Side-chain changes in a minibinder against a bacterial globin

The target was a globin from Alphaproteobacteria, possibly one domain of a larger protein. Its binding site spanned several helices and a polar loop, mixing hydrophobic patches with charged side chains.

Target sequence: MDPITASLELVGDPSDAIYARLFERFPETKERFDRDVSGSIRAEMLTMVFDCLMNPAGPYQTGLVRTERVNHDGFGTPAKVFDSLFWIVRDVCRERAGAAWTPETEAAWTSQIERLLAASK

The starting minibinder had 63 residues: MRLEFRGVSIEVEPDPYDEYDIMPNAYARVYRAGDKAVRVEYEGDTMLAMYILNAEDVGFPII

Predicted complex (target, then binder):
């Protein structure tokens, strides 16, 4: 089991905490979700992020991240904000894992996020 | 019509009710499936994503 997948088994459901952090850091993003009444858009966005994180070798992840960066920019979410979501996910998961978050876990998460963001430009 | 992506499968009405370009070789289509709206993204002929959304959440604007 790869380090990212293993670490995610320890954090429970971080979804609420991730979006709370996103809205705290980038308050302007909150209104983008006004139409997300039931939360299905928020849920699918995080599913995409976790899917990219857990599947570093898959053929479609860089195309997906590149396409979604452009798609979000077209709806008014700057690339900087879009990219920051990946780091926010890492921060929240790291906090929830506590002592179980090892240097190997940190290196794996950092390396994969940097790879996804660099490849998508 | 049946859409499948990464082991998830869903039957949709065959005519998309929305379609838009994201960039020169990438686009999205939105299909109806009962109370769900299924947004698929393509690069060329390759499906990049399938989002299964509640229809009440899908509207203008979307993220």
């Amino acid at each position: 089991m790869d380090p990212i997948t293993a670490s995610l088994e320890l954090v429970g459901d971080p979804s609420d905490a991730i979006y709370a952090r996103l809205f705290e850091r980038f308050p302007e993003t909150k209104e983008r979700f006004d139409r997300d009444v039931s939360g299905s858009i928020r849920a699918e966005m995080l599913t995409m992020v976790f899917d990219c994180l857990m599947n570093p070798a898959g053929p479609y992840q860089t195309g997906l991240v590149r396409t979604e960066r452009v798609n979000h920019d077209g709806f008014g979410t700057p690339a900087k904000v879009f990219d920051s979501l990946f780091w926010i996910v890492r921060d929240v998961c790291r906090e929830r894992a506590g002592a179980a978050w090892t240097p190997e876990t940190e290196a794996a998460w950092t390396s994969q996020i940097e790879r996804l963001l660099a490849a998508s430009k | 019509m049946r859409l499948e992506f990464r082991g998830v499968s869903i039957e949709v009405e065959p005519d998309p009710y929305d379609e838009y370009d994201i960039m020169p070789n990438a686009y999205a289509r939105v299909y109806r499936a009962g109370d769900k709206a299924v947004r698929v993204e393509y690069e060329g002929d390759t499906m990049l994503a399938m989002y299964i959304l509640n229809a009440e959440d899908v509207g203008f604007p979307i993220i």

All structures and binding outcomes here are computational estimates, and none was measured. Each variant was made from, and compared with, the best design so far, called the reference.

1. L48F/F60T was predicted to destabilize the complex greatly. Binder L48 had rested against the target's helical G63, L64 and T67, while F60, in a binder loop, only grazed target R35. The variant could not be placed reliably on the globin. A phenyl ring may have crowded the helix, but neither change was tested alone.

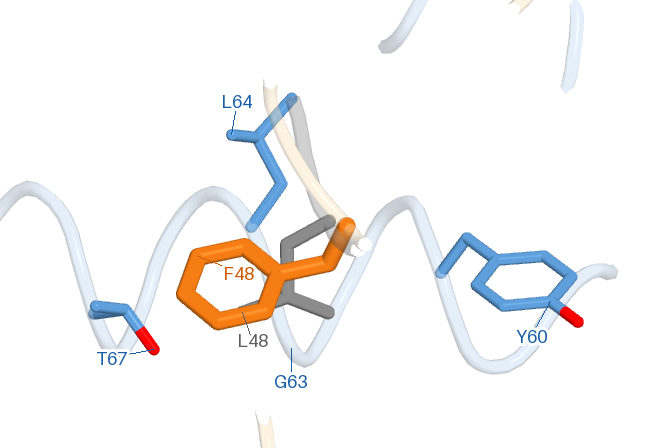
L48F near target Y60, G63, L64 and T67, with the old side chain gray, the new one orange and target residues blue. Here and below, any dashes link polar atoms that lie close in one sampled model; a bond that most other predictions lack is treated as absent in the text.

2. L48F/I63Q was a far poorer predicted binder, with no dependable binding mode. Besides enlarging position 48 again, it put a polar amide at the binder's last residue, where I63 had packed against target R32 and M45. Crowding, lost hydrophobic contact or both could have been responsible.

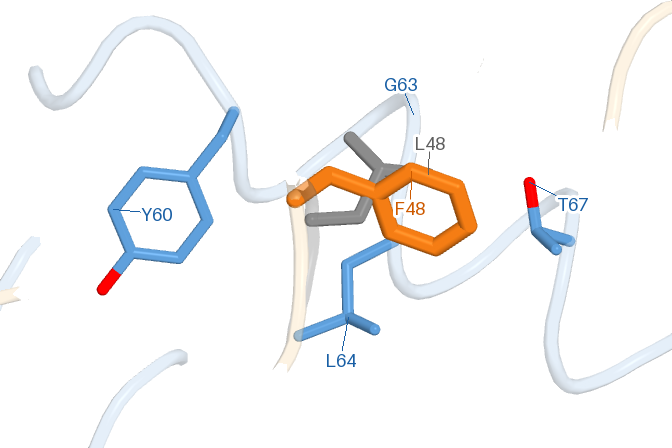
L48F, overlaid on the reference pose, beside target G63, L64 and T67.

3. With D57N/I63M, the modelled interaction became much weaker and its geometry uncertain. Binder D57 had hydrogen-bonded to the target's S38 and S40 side chains and to the backbone of V37, S38 and S40. Such a cluster probably suited a carboxylate better than an amide, despite the target's acidic D36 nearby, although I63M may also have hurt.

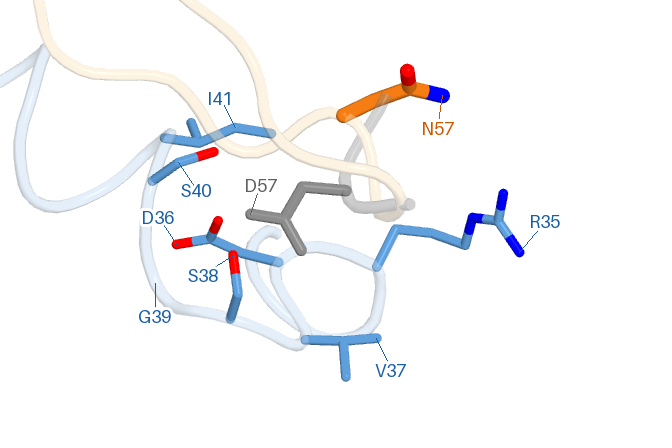
D57N, overlaid on the reference pose, with target residues R35 through I41.

4. V58S/F60P was expected to enhance affinity greatly. Both original loop residues had only brushed target R35. Now S58 made a backbone-to-backbone hydrogen bond with it, and P60 packed against target F75. Binder Y20, I52 and P61 also gained contacts with target N71, E44 and M45, respectively. Proline restricts the backbone, so the pair may have set the loop in a better-fitting shape. This became the reference.

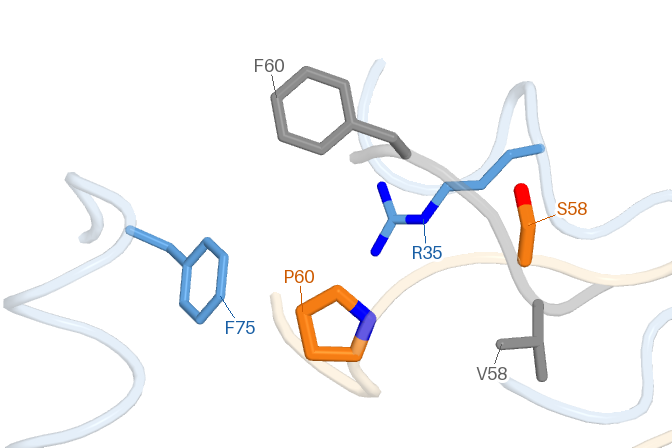
V58S and F60P near target R35 and F75, with the old binder overlaid on the new pose.

5. I52Y/I62H was predicted to be strongly deleterious. Binder I52's backbone hydrogen bond to target E44 disappeared, and the tyrosine made only glancing contact. H62 kept the packing against target R32, H72 and F75 and added a hydrogen bond to R32, which apparently did not make up for losses at position 52 and along the target helix.

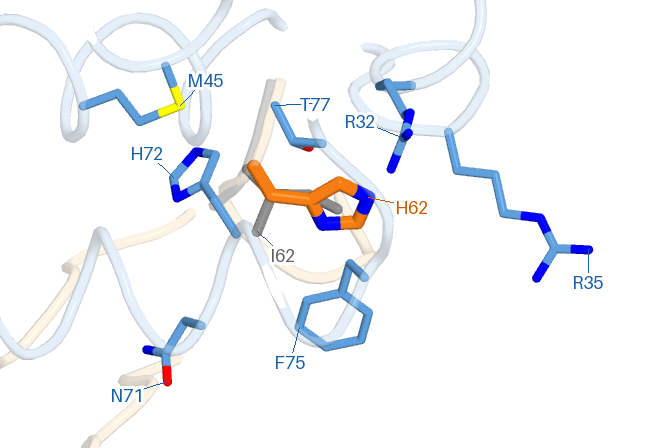
I62H among target R32, R35, H72 and F75.

6. E43H/M47W was expected to reduce affinity. Binder E43 had formed a salt bridge with target R66, whereas histidine found no lasting partner. Position 47 made no steady contact before or after, so the lost charge pair was the more direct explanation, though an unproven one.

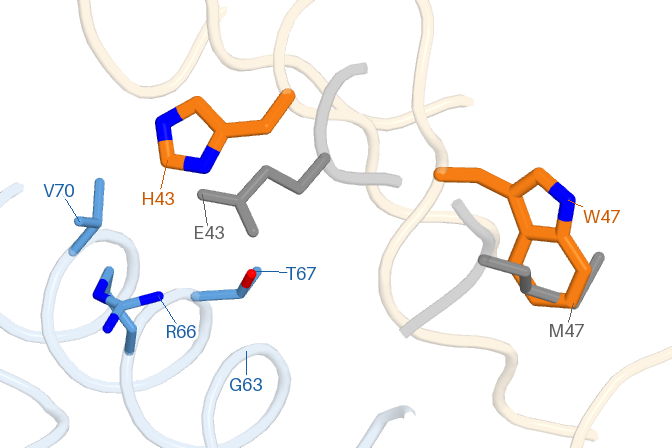
E43H and M47W with target G63, R66, T67 and V70.

7. R6I/I52L was predicted to destabilize the complex severely, leaving no trustworthy pose. Binder R6 had made a salt bridge with target D51 and a hydrogen bond to Y60, neither possible for an isoleucine side chain. Leucine at 52 may also have disturbed the strand that bonded to target E44.

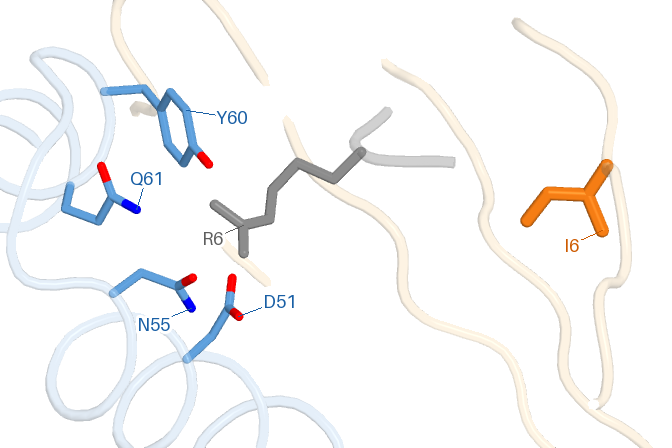
R6I, overlaid on the reference pose, near target D51 and Y60.

8. The modelled interaction weakened sharply with R6V/E56A. V6 lost the arginine's hold on target D51 and Y60, and A56 gave up packing against target S38. Both small hydrophobic replacements suggested a need for arginine's reach and charge, though each came with another change.

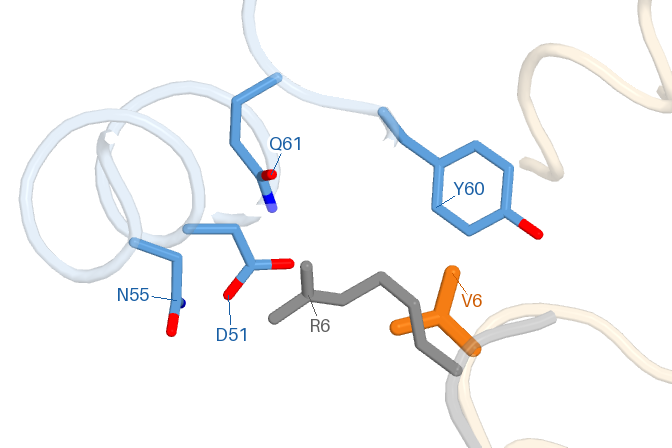
R6V beside target D51, N55, Y60 and Q61.

9. M23T/I62V was a better predicted binder and was carried forward. T23 kept contact with target V70 but left T67, while V62 retained isoleucine's target partners R32, H72 and F75. Binder R6, E41 and Y51 gained packing against target D51, E68 and M45, respectively. The smaller side chains may have let the surfaces settle closer together.

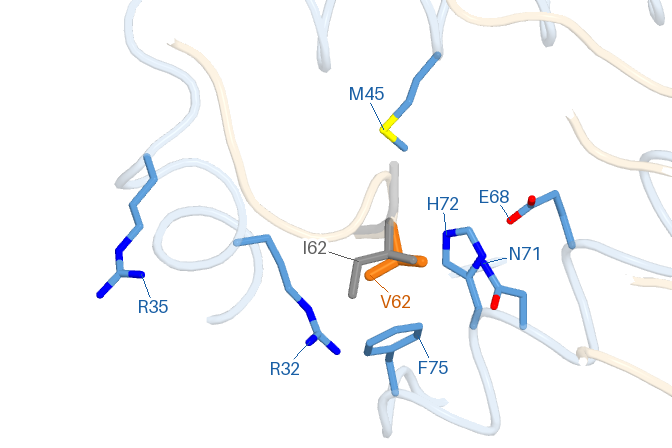
I62V among target R32, H72 and F75.

10. F5D/I63L was expected to reduce affinity greatly, and no reliable arrangement emerged. Binder F5 had leaned on target Y60, an aromatic contact that aspartate would replace poorly. I63 had nestled among target L22, F33, V81 and L85, where even leucine's different branching might have mattered.

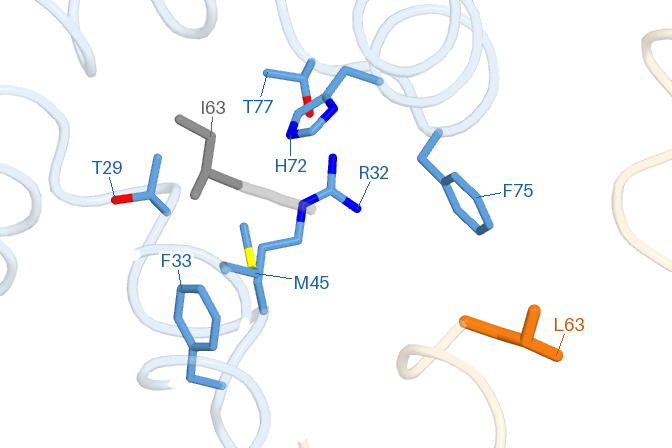
I63L, overlaid on the reference pose, near target R32, F33, M45 and H72.

11. R39H/E41I was predicted to stabilize the complex and became the reference. Binder R39 lost its salt bridge with target E68, but isoleucine at binder position 41 packed against E68 without glutamate's like charge. Relief of that repulsion plausibly outweighed the lost bridge. Binder L53, N54 and S58 also gained contacts in and beside the target's polar loop.

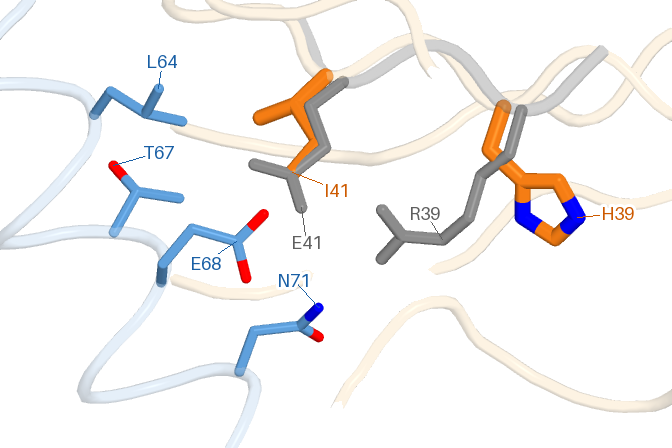
R39H and E41I with target L64, T67, E68 and N71.

12. L53F/P61Q gave a much poorer predicted binder. L53 had fitted against target S40, I41 and E44, and the larger ring traded S40 for M45. Position 61 touched the target only lightly either way. Binder N54 and S58 each lost a contact, suggesting that the changes displaced the neighboring loop.

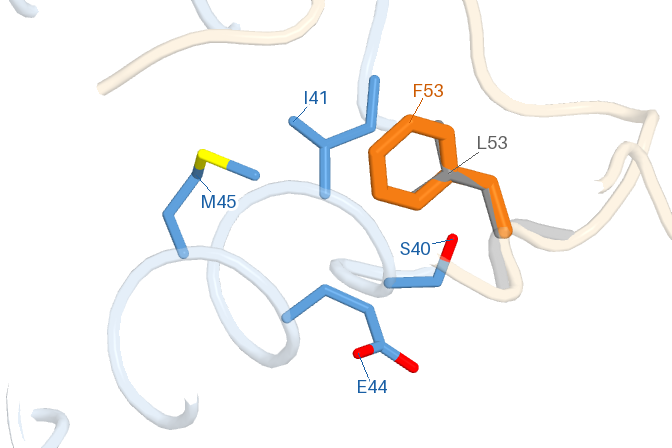
L53F against target S40, I41, E44 and M45.

13. Y51H/N54S was predicted to be highly deleterious. H51 hydrogen-bonded to target E44 and E68 but lacked tyrosine's packing against M45 and E68. S54 kept a backbone bond to target S40 while losing asparagine's packing and its hydrogen bond to S38. Both replacements may have been too short for their sites.

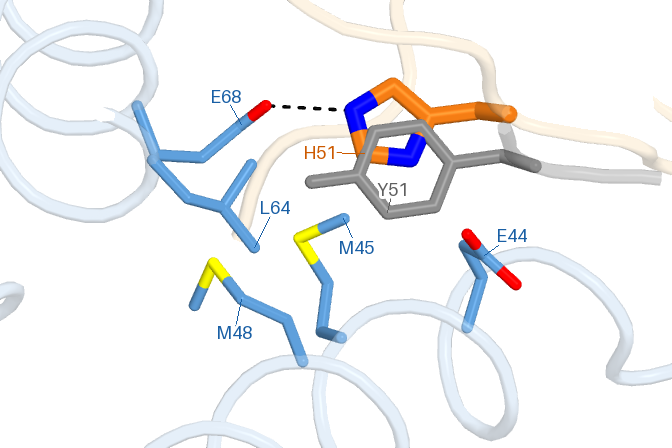
Y51H among target E44, M45, M48 and E68.

14. Y51H/P60V made the modelled interaction far weaker. Histidine again bonded to both target glutamates and lost M45, this time touching M48. V60 still met target F75 but lacked proline's backbone hydrogen bond to R35. The two H51 variants hinted that tyrosine's packing was worth more than an extra hydrogen bond, though neither isolated it.

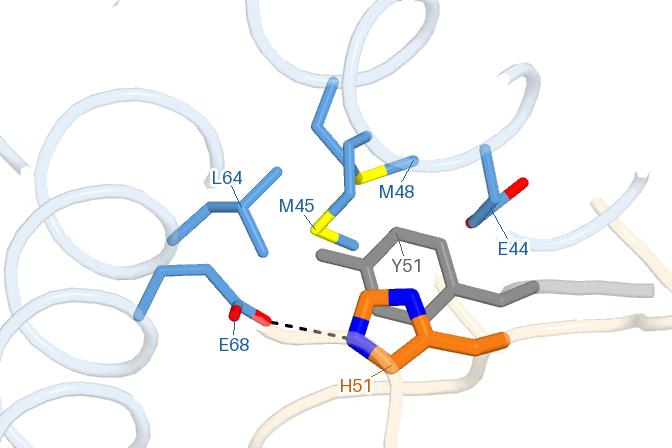
Y51H with target E44, M45, M48, L64 and E68.

15. I41Y/S58Q was predicted to be roughly neutral, so the reference stayed. Binder Y41 kept the packing against target E68 and added a hydrogen bond to N71. Q58 preserved the bonds to target R35, probably because they relied on the binder's backbone.

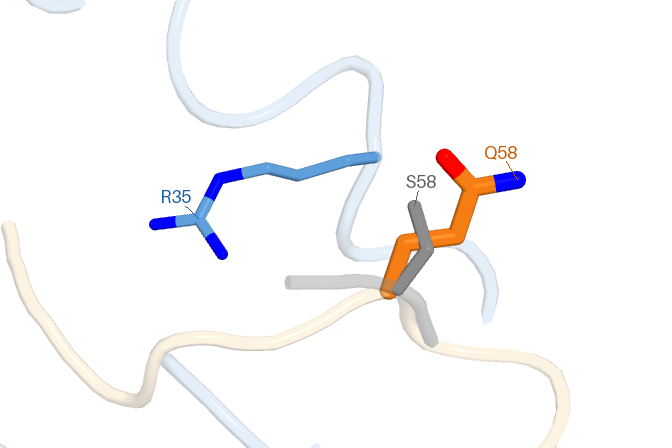
S58Q beside target R35.

16. A large reduction in affinity was expected for Y20F/N54H. F20 packed against target F75 as tyrosine had. H54 kept the backbone bond to target S40 but lost its packing there and the hydrogen bond to S38. Serine had lost these too, which pointed toward asparagine's importance without excluding a role for Y20's hydroxyl.

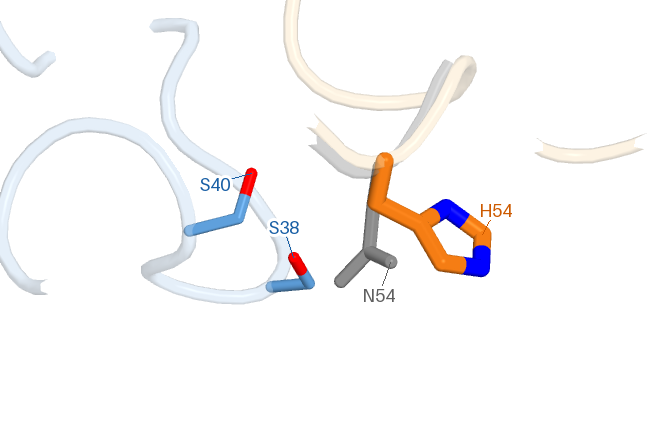
N54H beside target S38 and S40.

The best design overall was variant 11, which carried M23T/R39H/E41I/V58S/F60P/I62V. It was a far better predicted binder than the start, with a confidently modelled interface.

Final sequence: MRLEFRGVSIEVEPDPYDEYDITPNAYARVYRAGDKAVHVIYEGDTMLAMYILNAEDSGPPVI

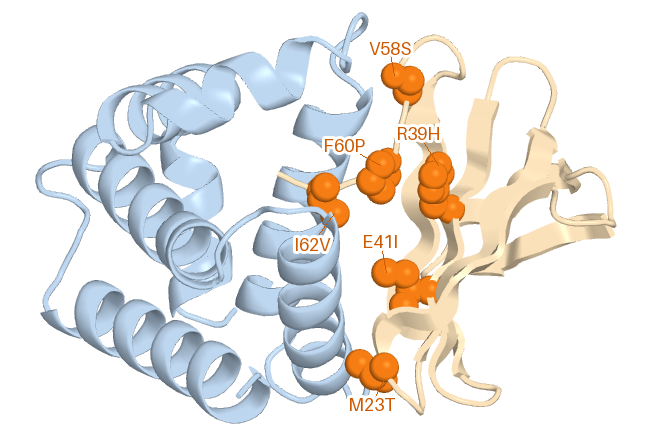
The final complex, with the target pale blue, the binder pale orange and side chains that differ from the start as orange spheres.

Because changes came in pairs, preferences at single positions remain inferences. Against the target's loop around S38, the predictions favored precise polar partners, namely binder N54 and D57, supported by backbone bonds from positions 58 and 60 to target R35. They favored proline at 60 and valine at 62 against target F75, and isoleucine at 63 against target F33, M45 and L85.

Along the helices, the predictions favored tyrosine at binder position 51, leucines at 48 and 53, and an uncharged side chain at 41 facing target E68. They also favored keeping binder R6 opposite target D51 and E43 near target R66. Designs fared worse in the models with bulkier rings at 48, 52 or 53, with histidine at 51, or without the charges at 6, 43 or 57, and an added hydrogen bond was no guarantee of a gain.